The target is the acyl-coenzyme A thioesterase THEM4, a member of an enzyme family that cleaves acyl-CoA thioesters.

Target sequence: MAGPEDVLNGGIIATIIDCHSICTAIADAYRRENREINTKPFIWYVTASLKIDYLRPTPIAELVTLRSRIKEVKGKKTIVLCSLYSGDEERVKAEVVAVRVPVDMWYKG

Starting binder, 80 residues: SLHLELELPASKARPYAARALLMPQYQLLLVKYGAGNIDELVAAVRRDRGASREERAITRESKRYLEAPRMPVRWRVTVN

The predicted pose of the binder on its target:
Amino acid sequence: MAGPEDVLNGGIIATIIDCHSICTAIADAYRRENREINTKPFIWYVTASLKIDYLRPTPIAELVTLRSRIKEVKGKKTIVLCSLYSGDEERVKAEVVAVRVPVDMWYKG
Amino acid sequence: SLHLELELPASKARPYAARALLMPQYQLLLVKYGAGNIDELVAAVRRDRGASREERAITRESKRYLEAPRMPVRWRVTVN
Repeated sequence: MAGPEDVLNGGIIATIIDCHSICTAIADAYRRENREINTKPFIWYVTASLKIDYLRPTPIAELVTLRSRIKEVKGKKTIVLCSLYSGDEERVKAEVVAVRVPVDMWYKG
Repeated sequence: SLHLELELPASKARPYAARALLMPQYQLLLVKYGAGNIDELVAAVRRDRGASREERAITRESKRYLEAPRMPVRWRVTVN
């Protein structure tokens, strides 16, 4: 790893981890309720906490793989574990707290 | 339990992140249809007579944004 242009920026990593983890939480909730995704009433989560450990640099020239799973569901709170890999090595490790929110503004009628 | 996997070139992560508004809706549709990428999603949504107007619109918009910068994004969904 030579210089900053050779690595994926940590802020970009945080953004894709956040989005991937929220998607995981939403999809999990639909599955646990035995409902098809995008059926009413809509399920949505927002990020309450994003804890990211940047373990090693992420090479810009390689593929990255984000892998997520649910750690815990307690009431409105879902904890998602998400790790980023490159070269089969865990480069970034994250714990994301997602909170289920009312989507009343999605239902305007 | 649900496991989601997203794979892309690191060099495409910035333009992918720039589409953050569409990423949760796009990613949710990939999970719904079991599609691994935008092309598979487009085909699946076209075959689904029950797909909503909103879902079709999100799919078309996602295709436009992902195709223009050529983002070879791959998804995998596993249930254990």

The site combines a target helix (I12 to R31), a strand (L63 to I70) and loop residues including I37, N38, W44 and I60. The binder's first strand pairs with the target strand, and its first two helices lie against the target helix and loops.

All structures here are computed, and each change in binding reflects how a prediction model rates the interface, with nothing measured. Edits always refer to binder residues, and the starting binder is the first lead.

## Round 1: Positions 5, 9 and 13

Problem: How does the binder fare with E5->K and P9->E in its first strand and A13->S in its first helix?

Solution: It ranks far lower. Binder E5 forms a salt bridge with target R67, P9 touches target L63, and A13 touches target L8. None of the replacements holds a steady contact. Lysine may be repelled by the arginine, but the edits share the blame.

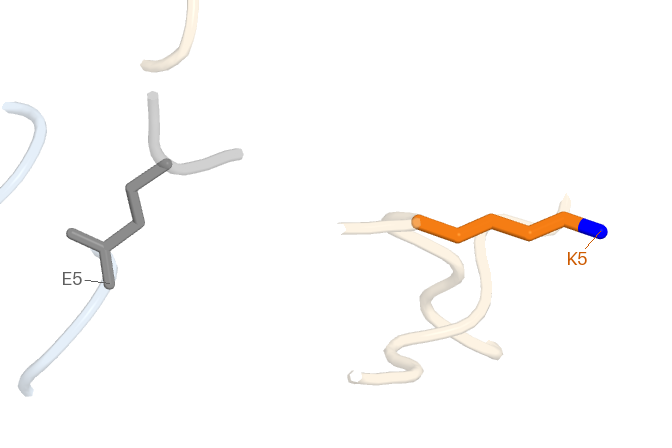
E5->K, with the old binder laid onto the new pose and no target residue near enough to draw; close-ups show old side chains in gray, new ones in orange and target residues in blue. Dashes in these pictures mark polar contacts in a single prediction; the text goes by what most predictions agree on, which may be fewer bonds.

## Round 2: Position 6

Problem: What does L6->M do in the first strand?

Solution: Predicted affinity is lower. Both residues touch target L66 and hydrogen-bond to its backbone, so local contacts do not explain the drop. Farther off, binder L28 loses target A27 and I37. Leucine's branched shape may seat the strand better.

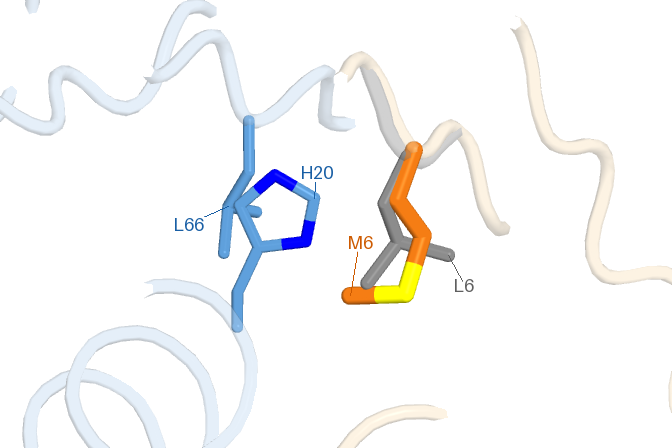
L6->M beside target H20 and L66.

## Round 3: Positions 3, 7 and 24

Problem: What follows from H3->R and E7->T in the first strand, with P24->L in the second helix?

Solution: The set is expected to help and becomes the current lead. Binder T7 keeps the contact with target L63 and adds a hydrogen bond to target T65. Where proline touches target W44, leucine also reaches C19 and I22. These gains plausibly outweigh placing binder R3 beside the like-charged target R69, though no edit is tested alone.

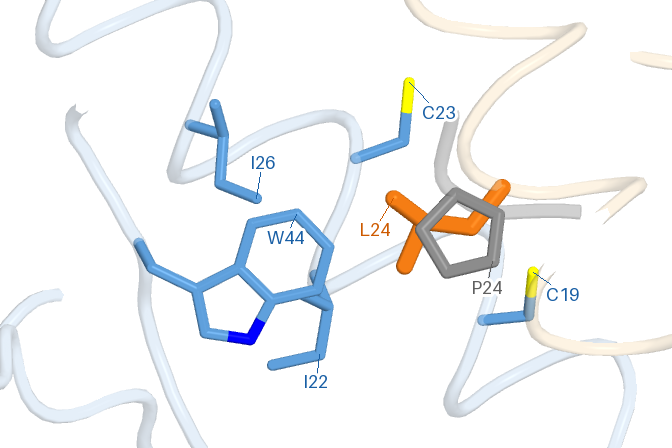
P24->L among target C19, I22, C23, I26 and W44.

## Round 4: Position 11

Problem: How does S11->G, early in the first helix, affect the design?

Solution: The variant ranks much lower. The backbone hydrogen bond to target I60 survives, but binder P9 loses target L63 and binder A10 stops resting against target I60. Glycine's flexibility may loosen the junction between strand and helix.

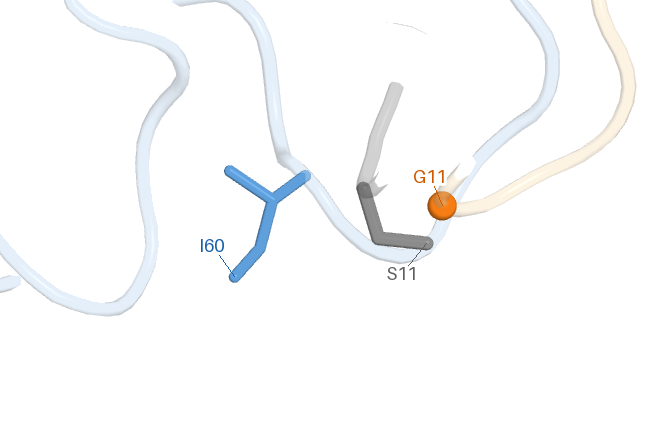
S11->G next to target I60.

## Round 5: Positions 2, 24 and 28

Problem: What happens with L2->F in the first strand, plus L24->V and L28->F in the second helix?

Solution: Predicted affinity is far lower. Binder F2 adds target T24 and I70 to leucine's contacts, but the smaller V24 gives up target C19 and I22. Binder F28 leaves target C23 and I26 for W106. The second helix seems to lose its seating, although the individual effects cannot be separated here.

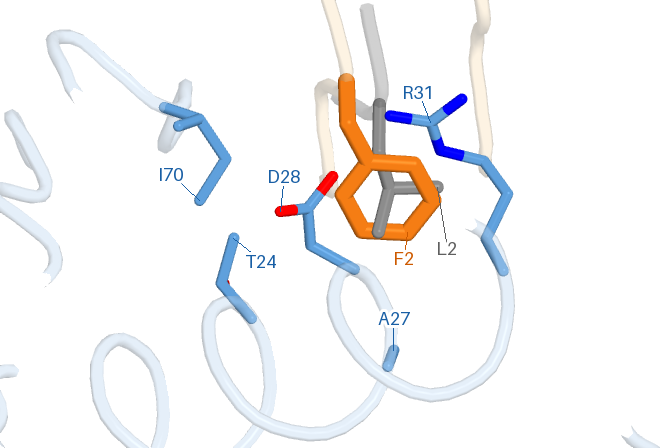
L2->F with target T24, A27, D28, R31 and I70.

## Round 6: Positions 6, 8 and 14

Problem: How do the strand edits L6->F and L8->A combine with the helix edit R14->L?

Solution: They are expected to hurt badly. In the current lead, binder L6 and L8 pair with target L66 and V64, and R14 lies against target I12. The variant cannot be placed reliably, so its contacts are unknown. Enlarging one leucine while shrinking the other may spoil the strand's fit.

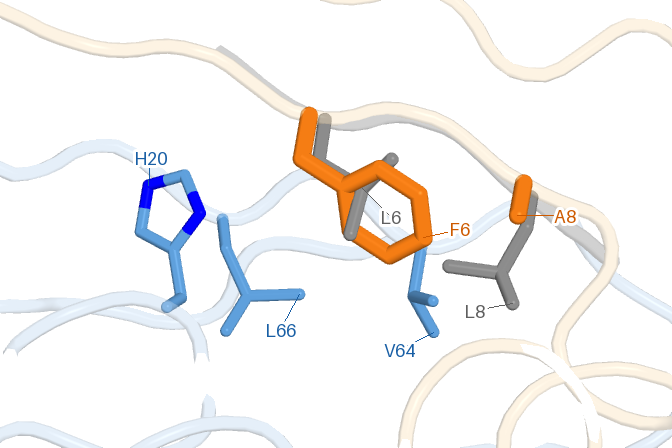
L6->F and L8->A near target H20, V64 and L66.

## Round 7: Position 2

Problem: What is the effect of L2->E at the start of the first strand?

Solution: The design ranks far lower, with no trustworthy bound structure. Binder L2 covers target A27, D28 and R31. Glutamate could in principle pair with the arginine, but losing nonpolar surface and bringing negative charge near the aspartate probably costs more.

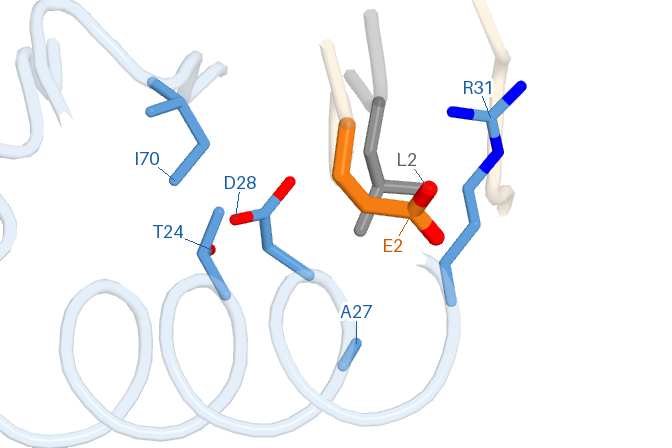
L2->E with target T24, A27, D28, R31 and I70.

## Round 8: Position 28

Problem: What does L28->F do by itself in the second helix?

Solution: Predicted affinity is much lower. Leucine sits against target C23 and I26, whereas phenylalanine meets target W44 and W106, and binder L21 and L24 both lose that W44. The ring appears too bulky for leucine's place. This edit alone could account for round 5.

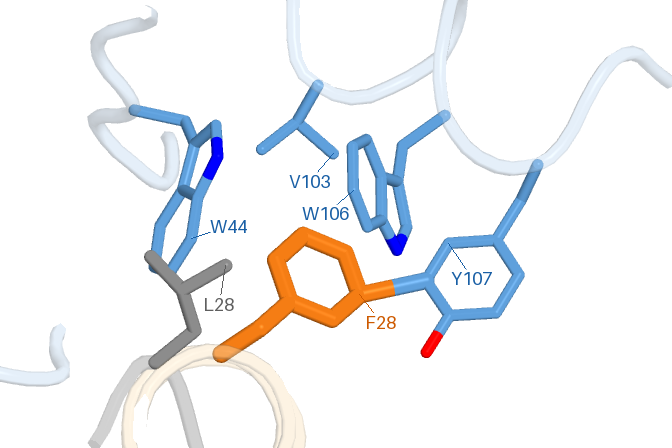
L28->F, with the old binder laid onto the new pose, near target W44, V103, W106 and Y107.

## Round 9: Position 17

Problem: How does the first helix respond to A17->E?

Solution: The edit is expected to hurt greatly, and the complex is no longer modelled with confidence. Binder A17 lies against target T15, where the two helices meet. A longer, charged side chain probably finds too little room or water there.

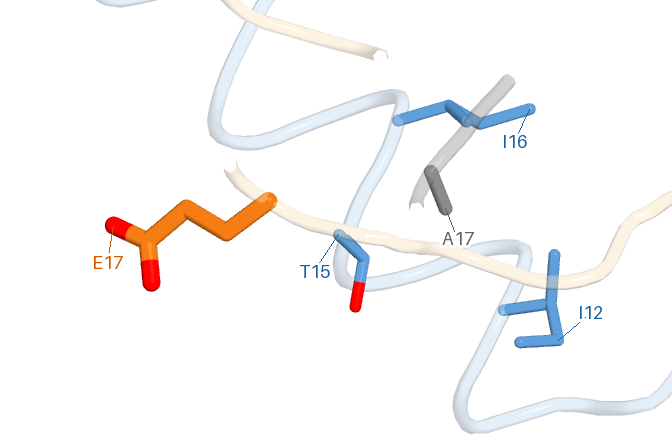
A17->E, with the variant laid onto the earlier design's pose, near target I12, T15 and I16.

## Round 10: Positions 4, 6 and 13

Problem: What comes of L4->M and L6->F in the first strand, with A13->L in the first helix?

Solution: This combination ranks far lower. Binder M4 and F6 keep their backbone pairing, and L13 extends alanine's contact with target L8 to I16 and V64. However, binder T7, L8 and R14 stop resting against target L63, V64 and I12, respectively. The combined bulk may push neighbors away.

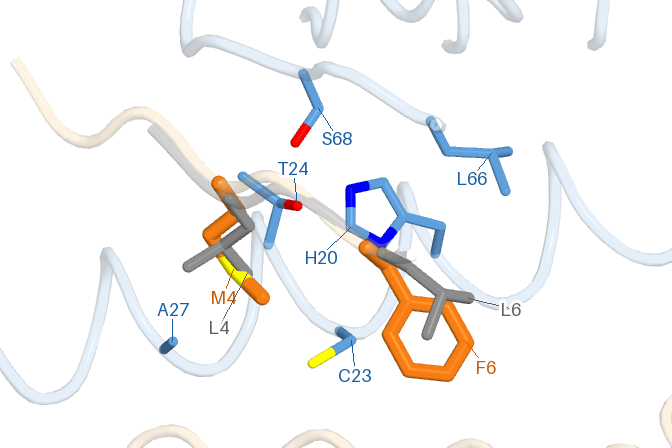
L4->M and L6->F with target H20, C23, T24, A27, L66 and S68.

## Round 11: Positions 5, 7 and 55

Problem: Where do E5->Q and T7->S in the first strand, plus E55->R in the fourth helix, leave the design?

Solution: Predicted affinity is far lower, and the binder's position is uncertain. The edits alter the partners of target R67, T65 and N38. Glutamine cannot form a salt bridge, serine lacks threonine's methyl group, and arginine reverses a charge. Any of these could contribute.

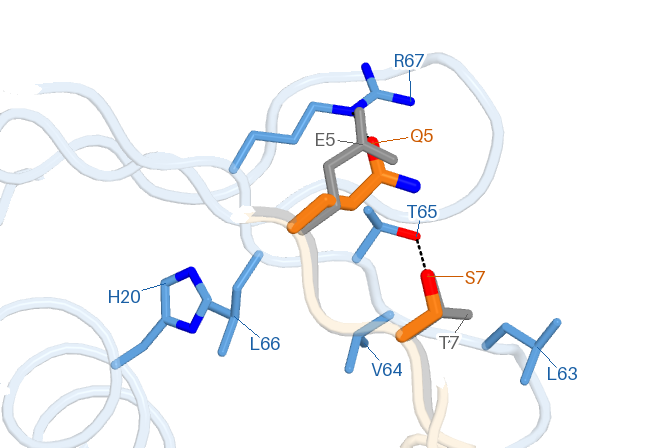
E5->Q and T7->S near target H20 and L63 through R67.

## Round 12: Position 16

Problem: What does Y16->F change in the first helix?

Solution: The variant ranks higher and takes over as the current lead. Tyrosine only grazes target I16, while phenylalanine settles against it. Binder A13 also reaches target I16, and L24 gains target C23. Removing the hydroxyl probably lets the ring sit closer to this nonpolar surface.

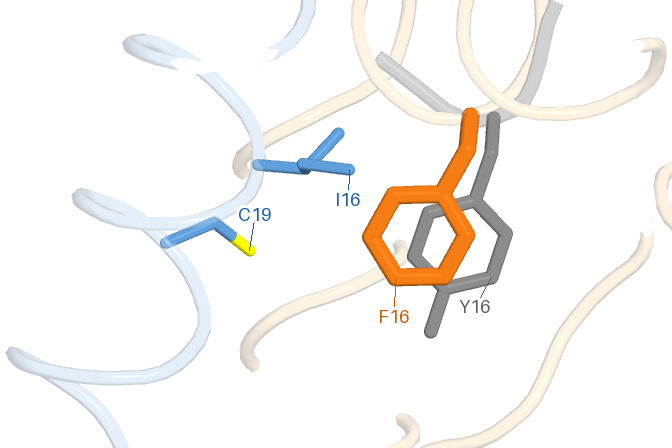
Y16->F beside target I16 and C19.

## Round 13: Positions 5, 7 and 13

Problem: What results from the strand edits E5->Q and T7->L together with the helix edit A13->G?

Solution: They are expected to hurt. Binder Q5 and L7 both touch target T65, but the hydrogen bond to it and the salt bridge to target R67 are gone. Glycine merely brushes target L8 and I16, which alanine contacts directly. Each loss is a plausible contributor.

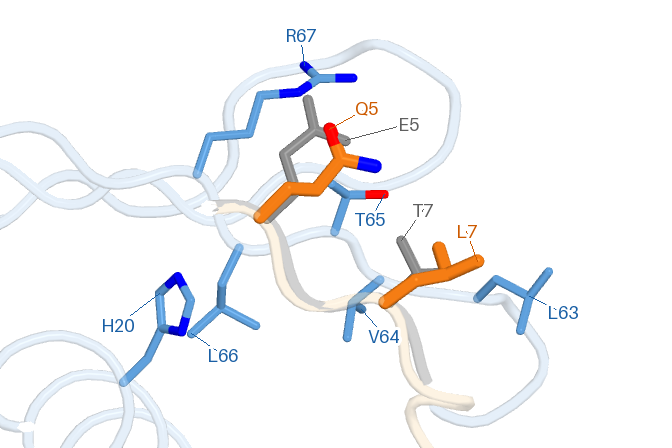
E5->Q and T7->L near target H20 and L63 through R67.

## Round 14: Positions 9, 16 and 55

Problem: How does the design do with P9->E in the first strand, F16->H in the first helix and E55->L in the fourth?

Solution: It ranks much lower. Binder E9 and H16 still touch target L63 and I16, but L55 loses the hydrogen bond to target N38. Binder L21 and L24 also lose target W44 and C19, respectively. The missing bond and the more polar residues at 9 and 16 may all matter.

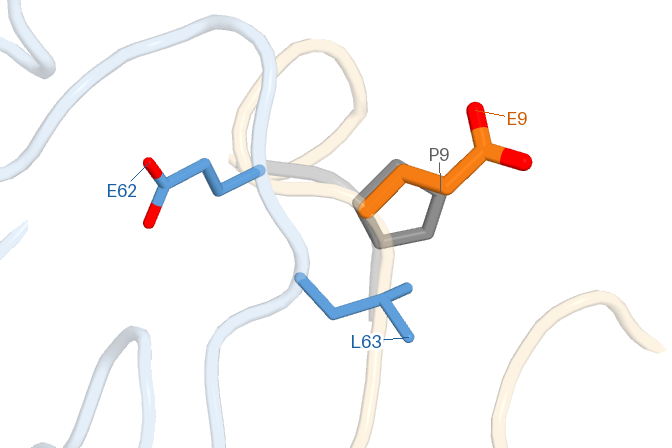
P9->E next to target E62 and L63.

## Round 15: Position 69

Problem: What does P69->E do in the fourth helix?

Solution: Predicted affinity is higher, and this variant becomes the current lead. Neither residue has a steady target contact, so the effect seems indirect. Replacing proline may steady the helix and the surrounding fold. Elsewhere, binder L2 gains target R31 and F16 gains target C19.

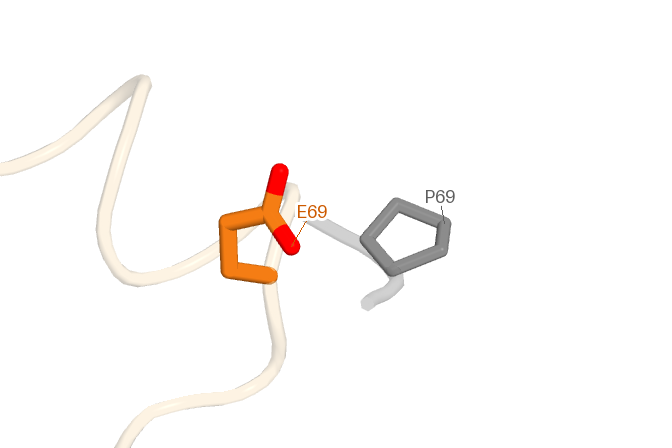
P69->E, with no target residue near enough to draw.

## Round 16: Position 14

Problem: How does R14->F in the first helix compare?

Solution: It ranks about the same, so the current lead keeps R14. Both side chains lie against target I12. This suggests that arginine's hydrocarbon stem supplies the contact and its charge matters little.

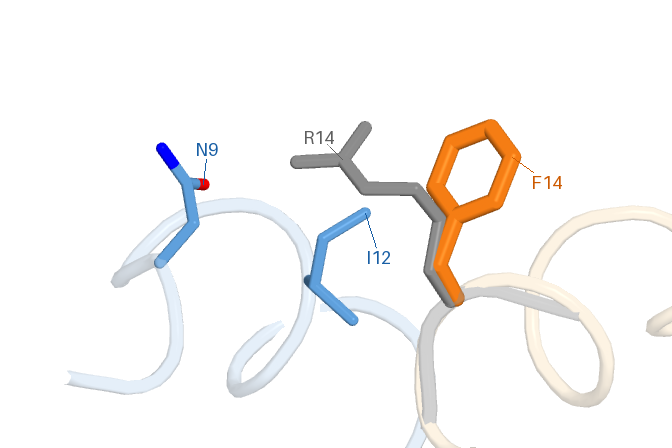
R14->F beside target N9 and I12.

## Round 17: Position 4

Problem: What does L4->M do alone in the first strand?

Solution: Predicted affinity is essentially unchanged, and L4 stays. Methionine loses target C23 but keeps target T24, the hydrogen bond to H20 and backbone pairing with S68. This tolerance casts suspicion on the other edits of round 10, although the lead has since changed.

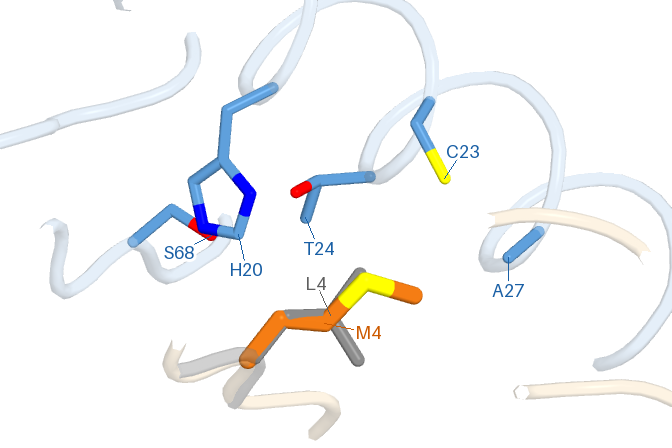
L4->M with target H20, C23, T24, A27 and S68.

## Round 18: Position 2

Problem: What follows from L2->M in the first strand?

Solution: The variant ranks roughly level with the current lead, which retains L2. Methionine drops target D28 but still covers target A27 and R31. Together with round 7, this suggests that nonpolar character matters more here than exact shape.

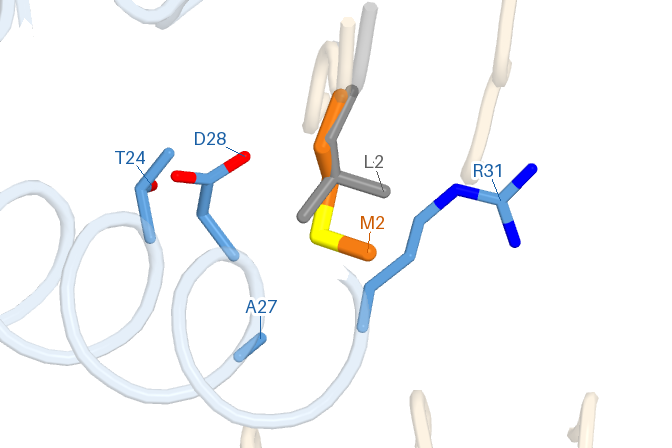
L2->M with target T24, A27, D28 and R31.

## What the target wants

The best design comes from round 15 and carries H3->R, E7->T, Y16->F, P24->L and P69->E. It ranks far higher than the starting binder, and its interface is modelled with confidence.

Best design: SLRLELTLPASKARPFAARALLMLQYQLLLVKYGAGNIDELVAAVRRDRGASREERAITRESKRYLEAERMPVRWRVTVN

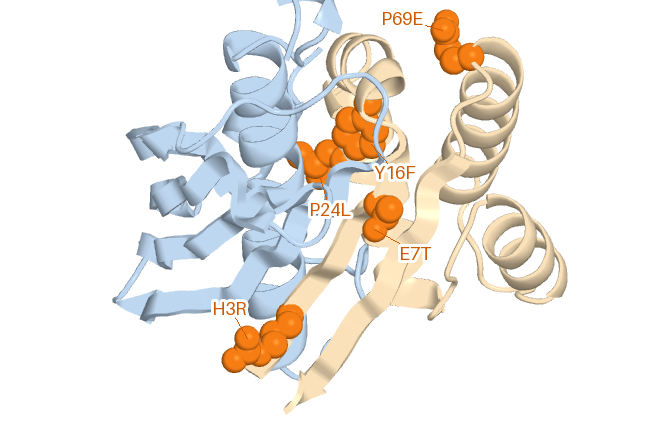
The whole final complex, with the target pale blue, the binder pale orange and side chains that differ from the start as orange spheres.

The predictions favor a binder strand whose positions 4, 6 and 8 pair with target S68, L66 and V64. Leucine is preferred to methionine at binder position 6, while either serves at 2 and 4. On the strand's other face, the best design sets E5 against target R67 and T7 against target T65, and its E55 bonds to target N38. The evidence for these polar residues comes only from combined edits.

Against the target helix, the predictions favor a close nonpolar fit: binder A17 at target T15, F16 at target I16, and L28 at target C23 and I26. Binder L24 and A13 appear to support that fit, though neither is tested alone, and position 14 accepts arginine or phenylalanine. Away from the interface, glutamate is favored over proline at 69.

The predictions argue against glutamate at binder positions 2 and 17, glycine at 11 and phenylalanine at 28. Overall, they favor intact strand pairing backed by nonpolar side chains sized to the space available.